Interviewer: An exposed phenylalanine, flanked by acidic residues, marks this site on the sporulation protein YabP.

The target sequence is MEEKNVQKYGHTVMLRDRSIMSITGVLDVLAFDEEMVVLDTEQGMLTMKGIDLHVQRLDLERQELELEGELESLVYSNSHSYGRDGGSLLSKLFK

The starting minibinder is SERLRRIVREIFEAVKRGEPRYFFDALLGIKSEREAERAERELERLIEELAREEGFKRYRYMILMVWDKDEEAYRLKVSLRRLDKPPR

Folding the sequences together gives this model.
Amino acid sequence: MEEKNVQKYGHTVMLRDRSIMSITGVLDVLAFDEEMVVLDTEQGMLTMKGIDLHVQRLDLERQELELEGELESLVYSNSHSYGRDGGSLLSKLFK
Amino acid sequence: SERLRRIVREIFEAVKRGEPRYFFDALLGIKSEREAERAERELERLIEELAREEGFKRYRYMILMVWDKDEEAYRLKVSLRRLDKPPR
Repeated sequence: MEEKNVQKYGHTVMLRDRSIMSITGVLDVLAFDEEMVVLDTEQGMLTMKGIDLHVQRLDLERQELELEGELESLVYSNSHSYGRDGGSLLSKLFK
Repeated sequence: SERLRRIVREIFEAVKRGEPRYFFDALLGIKSEREAERAERELERLIEELAREEGFKRYRYMILMVWDKDEEAYRLKVSLRRLDKPPR
């Protein structure tokens, strides 16, 4: 199997009709309900707000998320994701 | 199961103590998709049962069972919002 011309895309967001979102480079889902989804991504923390949001598919091995609903805003934080090795946020949640 | 019941009770106690919206995230030790699906269905039943017992008249929840590659096990992520009390 061969990769595409780009060895890894990193993070992308595809938005269709402001209601179907396909997102790559997703490292984790940090919070979620029908009004808000917060993702840890390769490009930082992504906060998505909307109405009737539902996670339709999540595959963290492929770093893929599909979200449906009515998207109102999509905002990045400049902080980088810390992942397992950056650790302090995750240790707070589970220690 | 007893573990899942304890988790649901902890979630409800957290919501009752303060925030009408709560996010829970924990490693379950479940290693197969079929077990994760069964646990998800049991969690749905337990949440709805405890909501009735605790007098939550309107509420919403969402459950995600997520494979954690580093731990080689499923992680449980739950959100619960209580809607029958005014927010502060």

How do they meet?

Designer: The binder's strands gather around the target's Phe32, with basic side chains reaching the nearby acids. Every structure and outcome here is a computed prediction, untested by experiment. Each design is compared with the best so far, the reference.

Interviewer: True or false: substituting the binder's Arg21 to Gln changes predicted binding very little.

Designer: False; it deteriorates sharply. Arg21, on the first strand, forms salt bridges with the target's Asp33 and Glu35. Neutral glutamine cannot pair charges, which may explain the loss, but the variant cannot be placed reliably on the target.

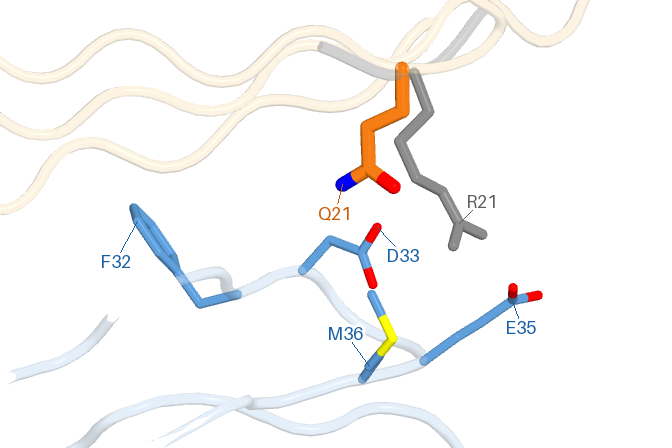
Arg21 to Gln, overlaid on the earlier pose, with the old side chain gray, the new one orange, and target Phe32, Asp33, Glu35 and Met36 blue. Here and below, any dashes link polar atoms that lie close in one sampled model; the text follows the consensus of the predictions, so the two can differ.

Interviewer: Is the design with Asp68 to Met and Lys77 to Gln worse at binding than the reference?

Designer: Yes, it is predicted to be far worse. Asp68 has no lasting target contact, but Lys77, on the third strand, pairs with the target's Asp28, hydrogen-bonds to its Val29 backbone and rests against Phe32. Losing that lysine is the likelier cause, though the substitutions come together and the new binding geometry is uncertain.

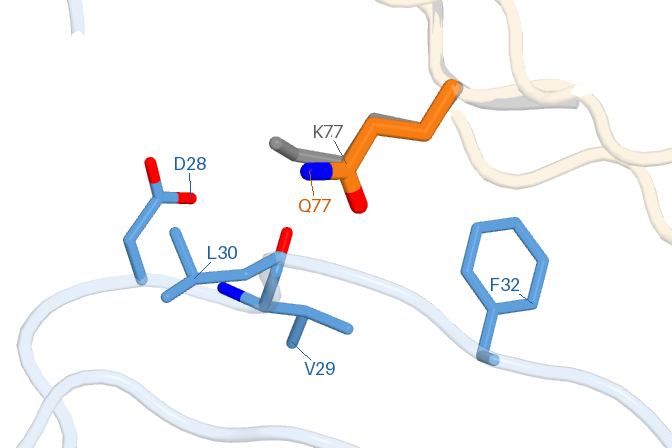
Lys77 to Gln, overlaid on the earlier pose, with target Asp28, Val29 and Phe32.

Interviewer: What happens to binding when the binder carries Arg17 to Glu and Met62 to Gln?

Designer: Predicted binding improves, and this becomes the reference. Position 17, in the first helix, makes no steady contact either way. On the second strand, Met62 lies against the target's Phe32 and Asp33. Glutamine touches Phe32 and His54, and its amide hydrogen-bonds to the target backbone at Leu53 and Val55, plausibly supplying the gain. The binder's Arg60 also picks up a salt bridge with target Asp52.

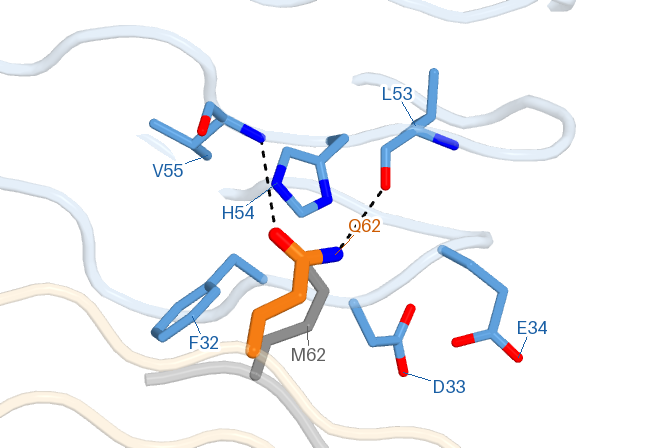
Met62 to Gln, with target Phe32, Leu53, His54 and Val55.

Interviewer: True or false: Gln62 to Pro with Leu83 to Glu makes a weaker binder.

Designer: True, it is modelled as weaker. Proline still touches the target's Phe32 but has no side-chain amide for those backbone hydrogen bonds, and the bridge to Asp52 goes too. In a binder loop, Leu83 only grazes target Glu34, and glutamate there holds no contact.

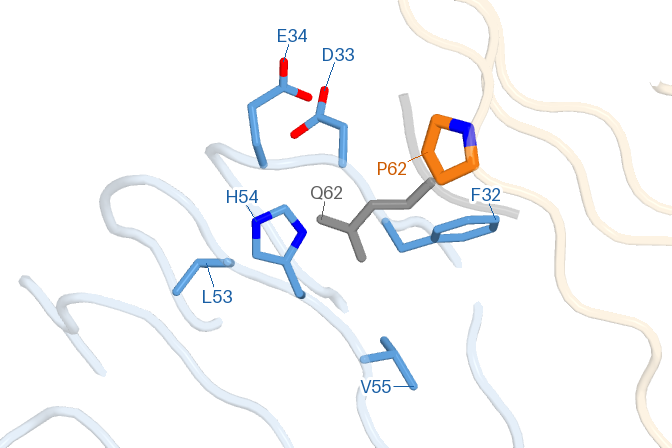
Gln62 to Pro, with target Phe32, Leu53, His54 and Val55.

Interviewer: Characterise the binding outcome of Lys69 to Met with Ser79 to Asn.

Designer: Greatly impaired binding is predicted. Loop residue 69 goes from brushing the target's Glu61 to resting on it. On the third strand, asparagine keeps serine's packing and backbone hydrogen bond with target Phe32 and adds contact with Asp33. These contacts don't explain the drop.

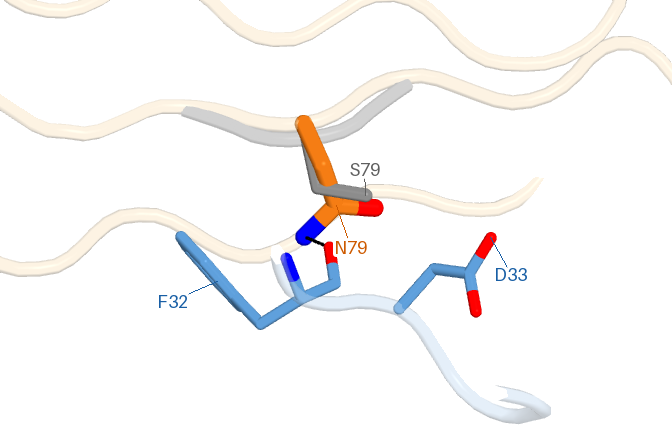
Ser79 to Asn, with target Phe32 and Asp33.

Interviewer: Does Glu19 to Lys with Gln62 to Ser represent an improvement?

Designer: No, a predicted regression. Lys19, in a loop, gains packing and a backbone hydrogen bond with the target's Lys95. Ser62 keeps only the Phe32 contact, probably being too short to reach the target backbone at Leu53 and Val55. The binder's Arg60 switches its salt bridge from Asp52 to Glu34.

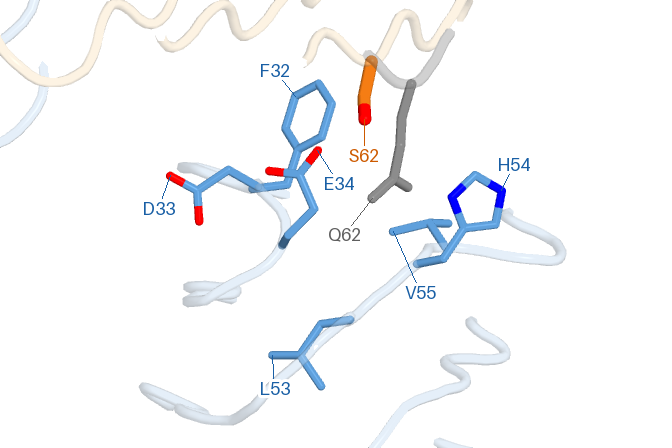
Gln62 to Ser, with target Phe32, Leu53, His54 and Val55.

Interviewer: True or false: compared with the reference, Arg21 to Phe changes binding very little.

Designer: False; computed binding deteriorates greatly. The ring finds the target's Phe94 but gives up the salt bridges to Asp33 and Glu35. The binder's Arg81 trades Glu35 for Asp33 and stops packing against Glu34. An aromatic contact seems a poor exchange for positive charge beside these acids.

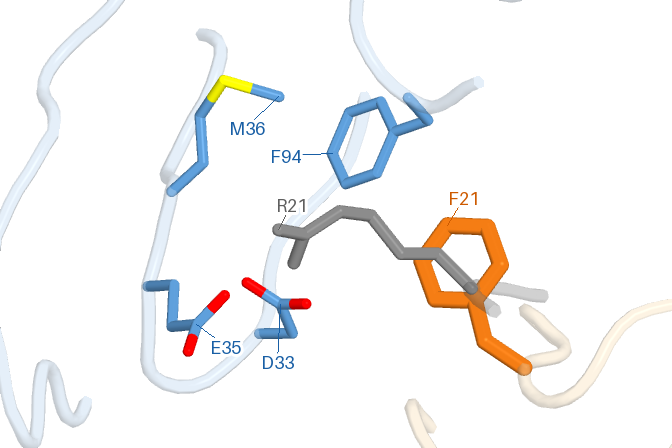
Arg21 to Phe, with target Asp33, Glu35 and Phe94.

Interviewer: Is the design with Arg60 to Lys and Ser79 to Ala worse than the reference?

Designer: Yes, predicted binding is worse. Lys60, on the second strand, pairs with the target's Glu34 instead of Asp52. Ala79 still touches target Phe32 but, lacking a hydroxyl, loses the hydrogen bond to its backbone. The binder also shifts, losing the bond from its Gln62 to Leu53 and the packing of its Arg81 against Glu34.

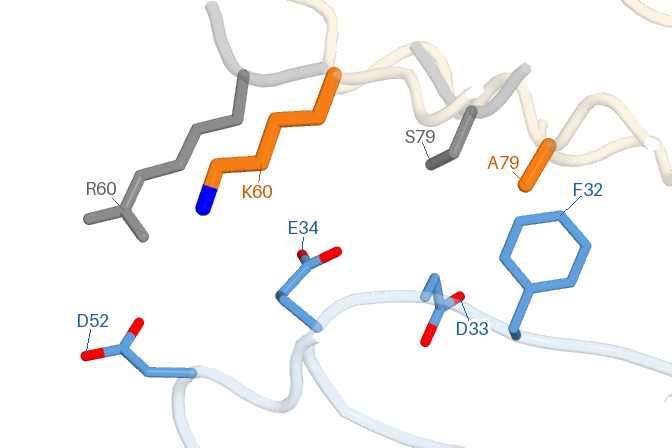
Arg60 to Lys and Ser79 to Ala, with target Phe32, Glu34 and Asp52.

Interviewer: What happens to binding with Lys69 to His?

Designer: It is expected to stay about level, so the reference stands. Histidine packs against and hydrogen-bonds to the target's Glu61, which lysine hardly reaches. The new bond may do little more than replace one to water.

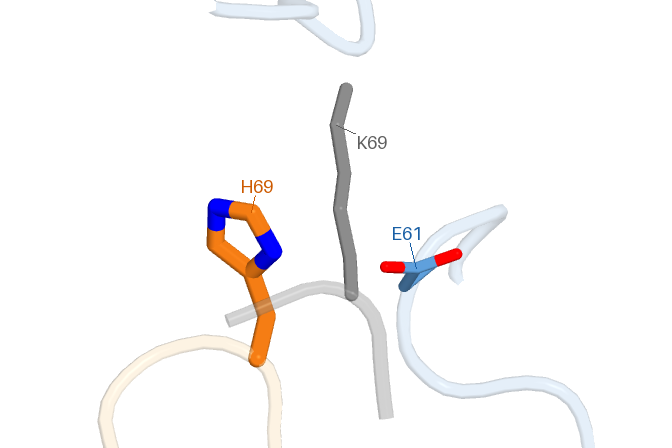
Lys69 to His, with target Glu61.

Interviewer: True or false: Arg21 to Tyr with Phe23 to Met weakens binding.

Designer: True, it is predicted to weaken. Tyr21 covers the target's Ala31, Phe32 and Asp33 and bonds to the Phe32 backbone, but forfeits arginine's salt bridges. Along the same strand, Met23 touches target Leu30 and Phe32, where phenylalanine spans Ala31 through Asp33. The binder's Arg81 gains a bridge to Asp33, while its Arg60 loses Asp52 and its Trp67 loses Glu61. Lost charge at 21 is again a suspect.

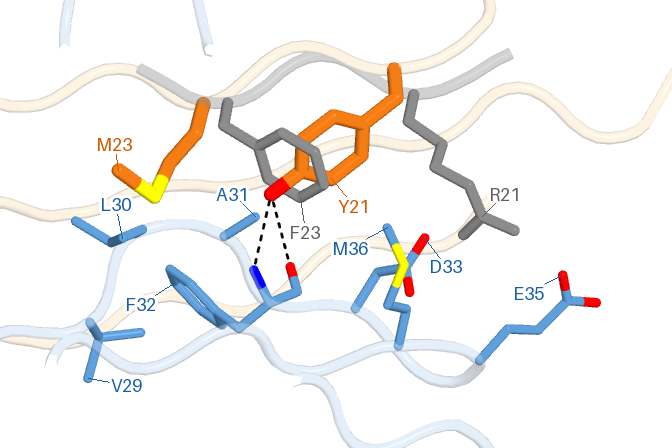
Arg21 to Tyr and Phe23 to Met, with target Leu30, Ala31, Phe32, Asp33 and Glu35.

Interviewer: Characterise the outcome of Val66 to Ile with Leu83 to Phe.

Designer: Modelled binding is impaired. On the second strand, isoleucine meets the target's Leu58 and Leu60 just as valine does. Phe83 settles against target Glu34 while the binder's Arg81 stops packing there, so they may compete, but neither substitution can be singled out.

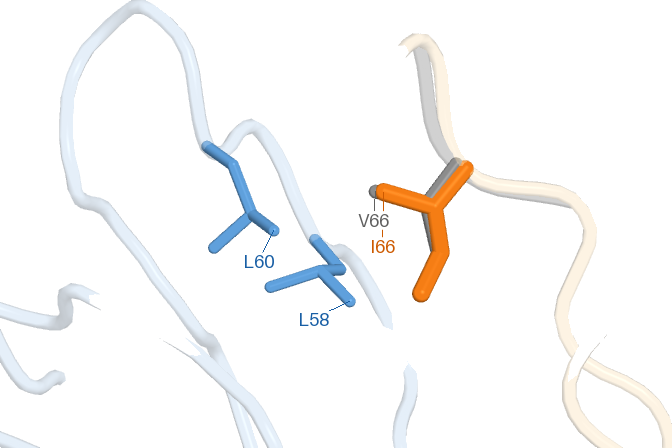
Val66 to Ile, with target Leu58 and Leu60.

Interviewer: Is Lys69 to Pro an improvement?

Designer: Yes, a predicted improvement, and it becomes the reference. Where lysine skims the target's Glu61, proline nestles against both Leu60 and Glu61, although the binder's Trp67 loses its hold on Glu61. The compact nonpolar ring probably suits that leucine and may stiffen the loop.

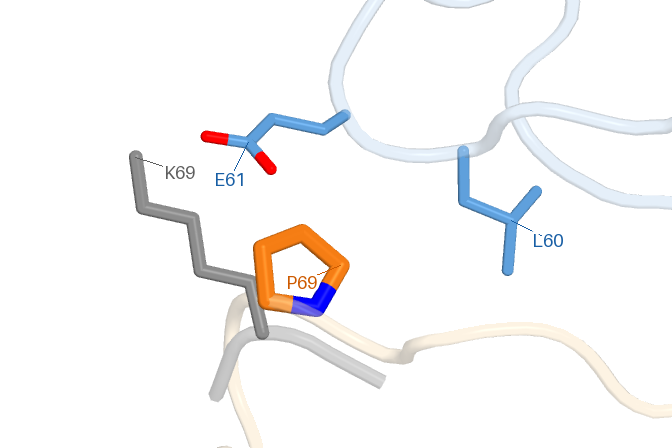
Lys69 to Pro, with target Leu60 and Glu61.

Interviewer: True or false: Arg60 to Lys alone changes binding very little.

Designer: True, as modelled, and arginine stays. Both side chains lie against the target's Glu34, and this reference has no Asp52 bridge to lose. That points toward Ala79 as the trouble in the earlier pairing, though the reference differs.

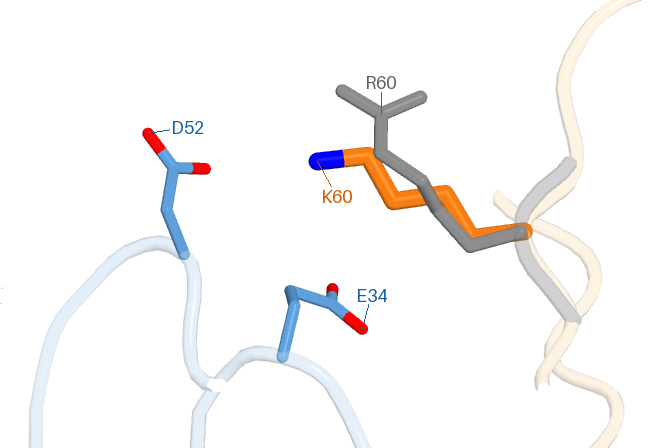
Arg60 to Lys, with target Glu34 and Asp52.

Interviewer: Is the design with Arg60 to His and Gln62 to Asn worse at binding?

Designer: Yes, it is computed to be worse. His60 adds a hydrogen bond to its contact with target Glu34, and the binder's Arg21 gains contact with Phe94. Asn62 keeps target Phe32 but loses His54 and the backbone bonds to Leu53 and Val55. One carbon shorter than glutamine, it apparently cannot deliver its amide far enough.

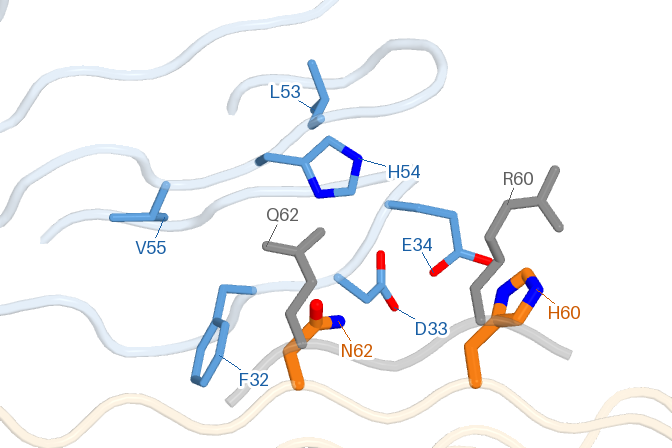
Gln62 to Asn and Arg60 to His, with target Phe32, Glu34, Leu53, His54 and Val55.

Interviewer: What happens when the binder carries Leu43 to Val and Met65 to Val?

Designer: Binding is predicted to improve, and both enter the reference. Position 43 is in the second helix and 65 on the second strand. Neither steadily touches the target before or after, so contacts offer no explanation; an effect on the binder's own fold is possible.

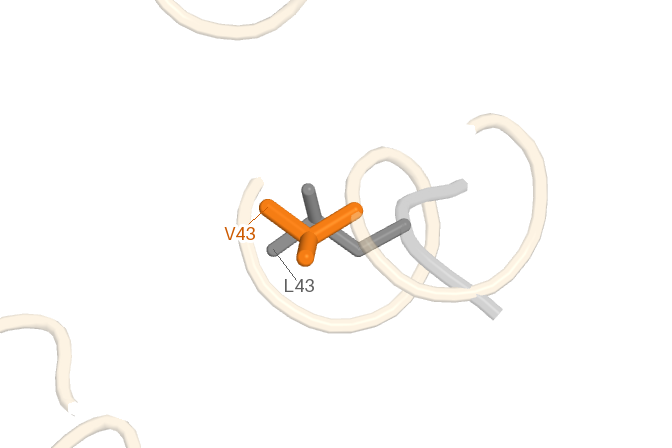
Leu43 to Val, with no target residue close enough to draw.

Interviewer: True or false: Phe23 to Leu with Leu64 to Pro makes a weaker binder.

Designer: True, it is expected to be much weaker. Phe23 reaches the target's Ala31, Phe32, Asp33 and Phe94, and Leu64 reaches its Phe32 and Val55. Each replacement keeps only Phe32, and the binder's Gln62 loses a hydrogen bond it makes to His54 in the reference. Proline, lacking a backbone NH, may also disrupt the second strand.

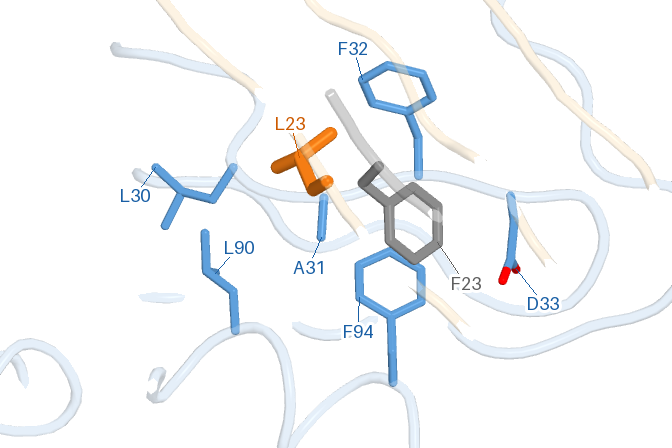
Phe23 to Leu, with target Ala31, Phe32, Asp33 and Phe94.

Interviewer: Characterise the outcome of Glu19 to Asp.

Designer: Predicted binding is essentially unchanged, and the reference stays. Neither acid makes a lasting target contact from this loop, and the charge is preserved.

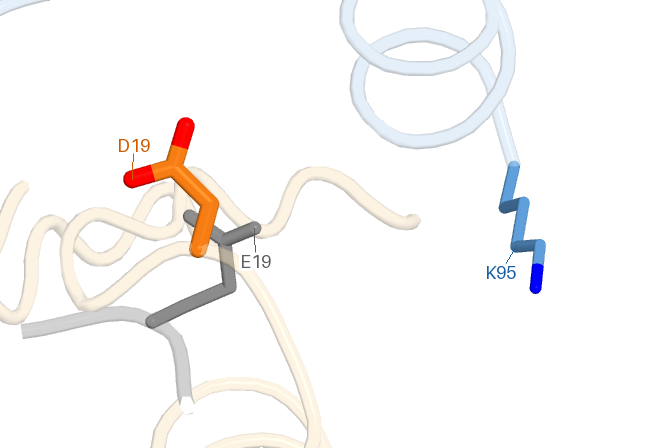
Glu19 to Asp, with target Lys95.

Interviewer: Does Pro69 to Leu with Ser79 to Val improve binding?

Designer: No, the prediction is a large regression. Leu69 keeps the target's Glu61 but loses Leu60. Val79 touches target Phe32 and Asp33 but has no hydroxyl for the backbone hydrogen bond, and the binder's Arg60 leaves Glu34. Either substitution could be responsible.

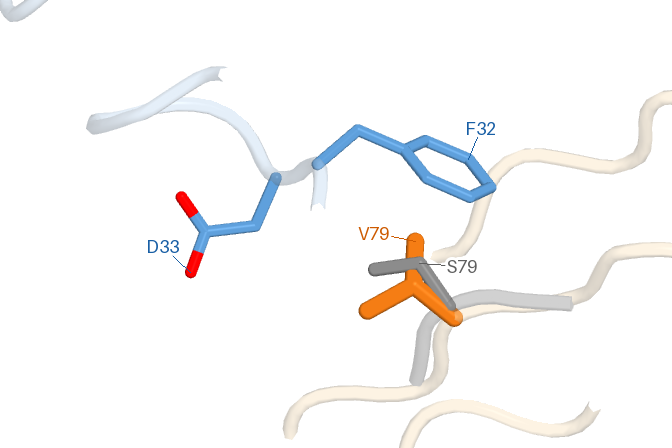
Ser79 to Val, with target Phe32 and Asp33.

Interviewer: True or false: Val66 to Ile with Ser79 to Trp changes binding very little.

Designer: False; modelled binding deteriorates. Ile66 keeps the target's Leu58 and Leu60. Trp79 spreads over target Phe32, Asp33 and Glu34 but loses the backbone bond, and the binder shifts, perhaps to fit the ring. Its Phe23 and Lys77 gain packing with Leu30 and Val29 respectively, while its Arg60 leaves Glu34 and its Gln62 loses bonds to Leu53 and His54.

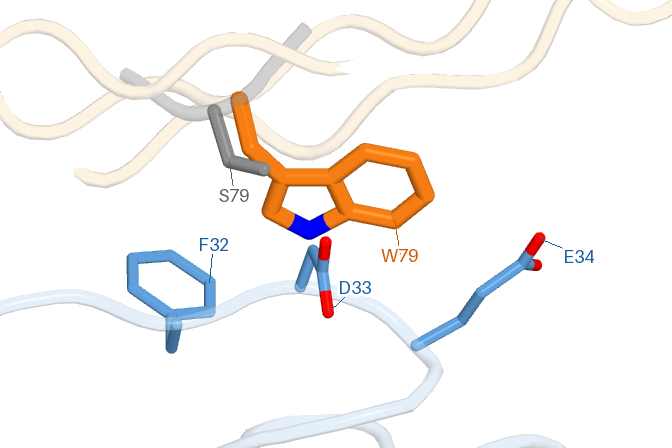
Ser79 to Trp, with target Phe32, Asp33 and Glu34.

Interviewer: Which design is best overall?

Designer: The one carrying Arg17 to Glu, Leu43 to Val, Met62 to Gln, Met65 to Val and Lys69 to Pro. It is predicted to bind far better than the start, with a confidently modelled interface.

Its sequence is SERLRRIVREIFEAVKEGEPRYFFDALLGIKSEREAERAEREVERLIEELAREEGFKRYRYQILVVWDPDEEAYRLKVSLRRLDKPPR

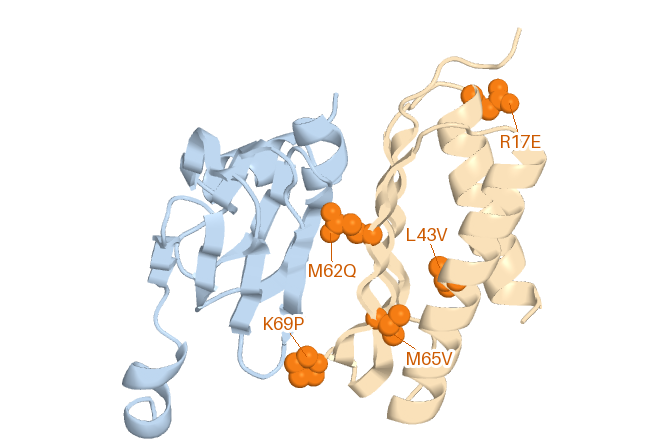
The final complex, with the target pale blue, the binder pale orange and side chains that differ from the start as orange spheres.

Interviewer: What does this target want from a binder?

Designer: The predictions favor nonpolar cover for the target's Phe32 from the binder's Phe23 and Leu64, with its Val66 and Pro69 against the target's leucines. They favor positive charge facing the acids, most clearly at binder Arg21, with Lys77 and Arg81 also forming salt bridges. And they favor polar side chains sized to meet the target's backbone: glutamine at 62 and serine at 79, though both are judged only from paired substitutions.

They argue against neutral residues at 21, shorter ones at 62, replacing Ser79, and proline within the second strand. Extra contact is no sure gain here when it costs a salt bridge or a hydrogen bond to the target's backbone.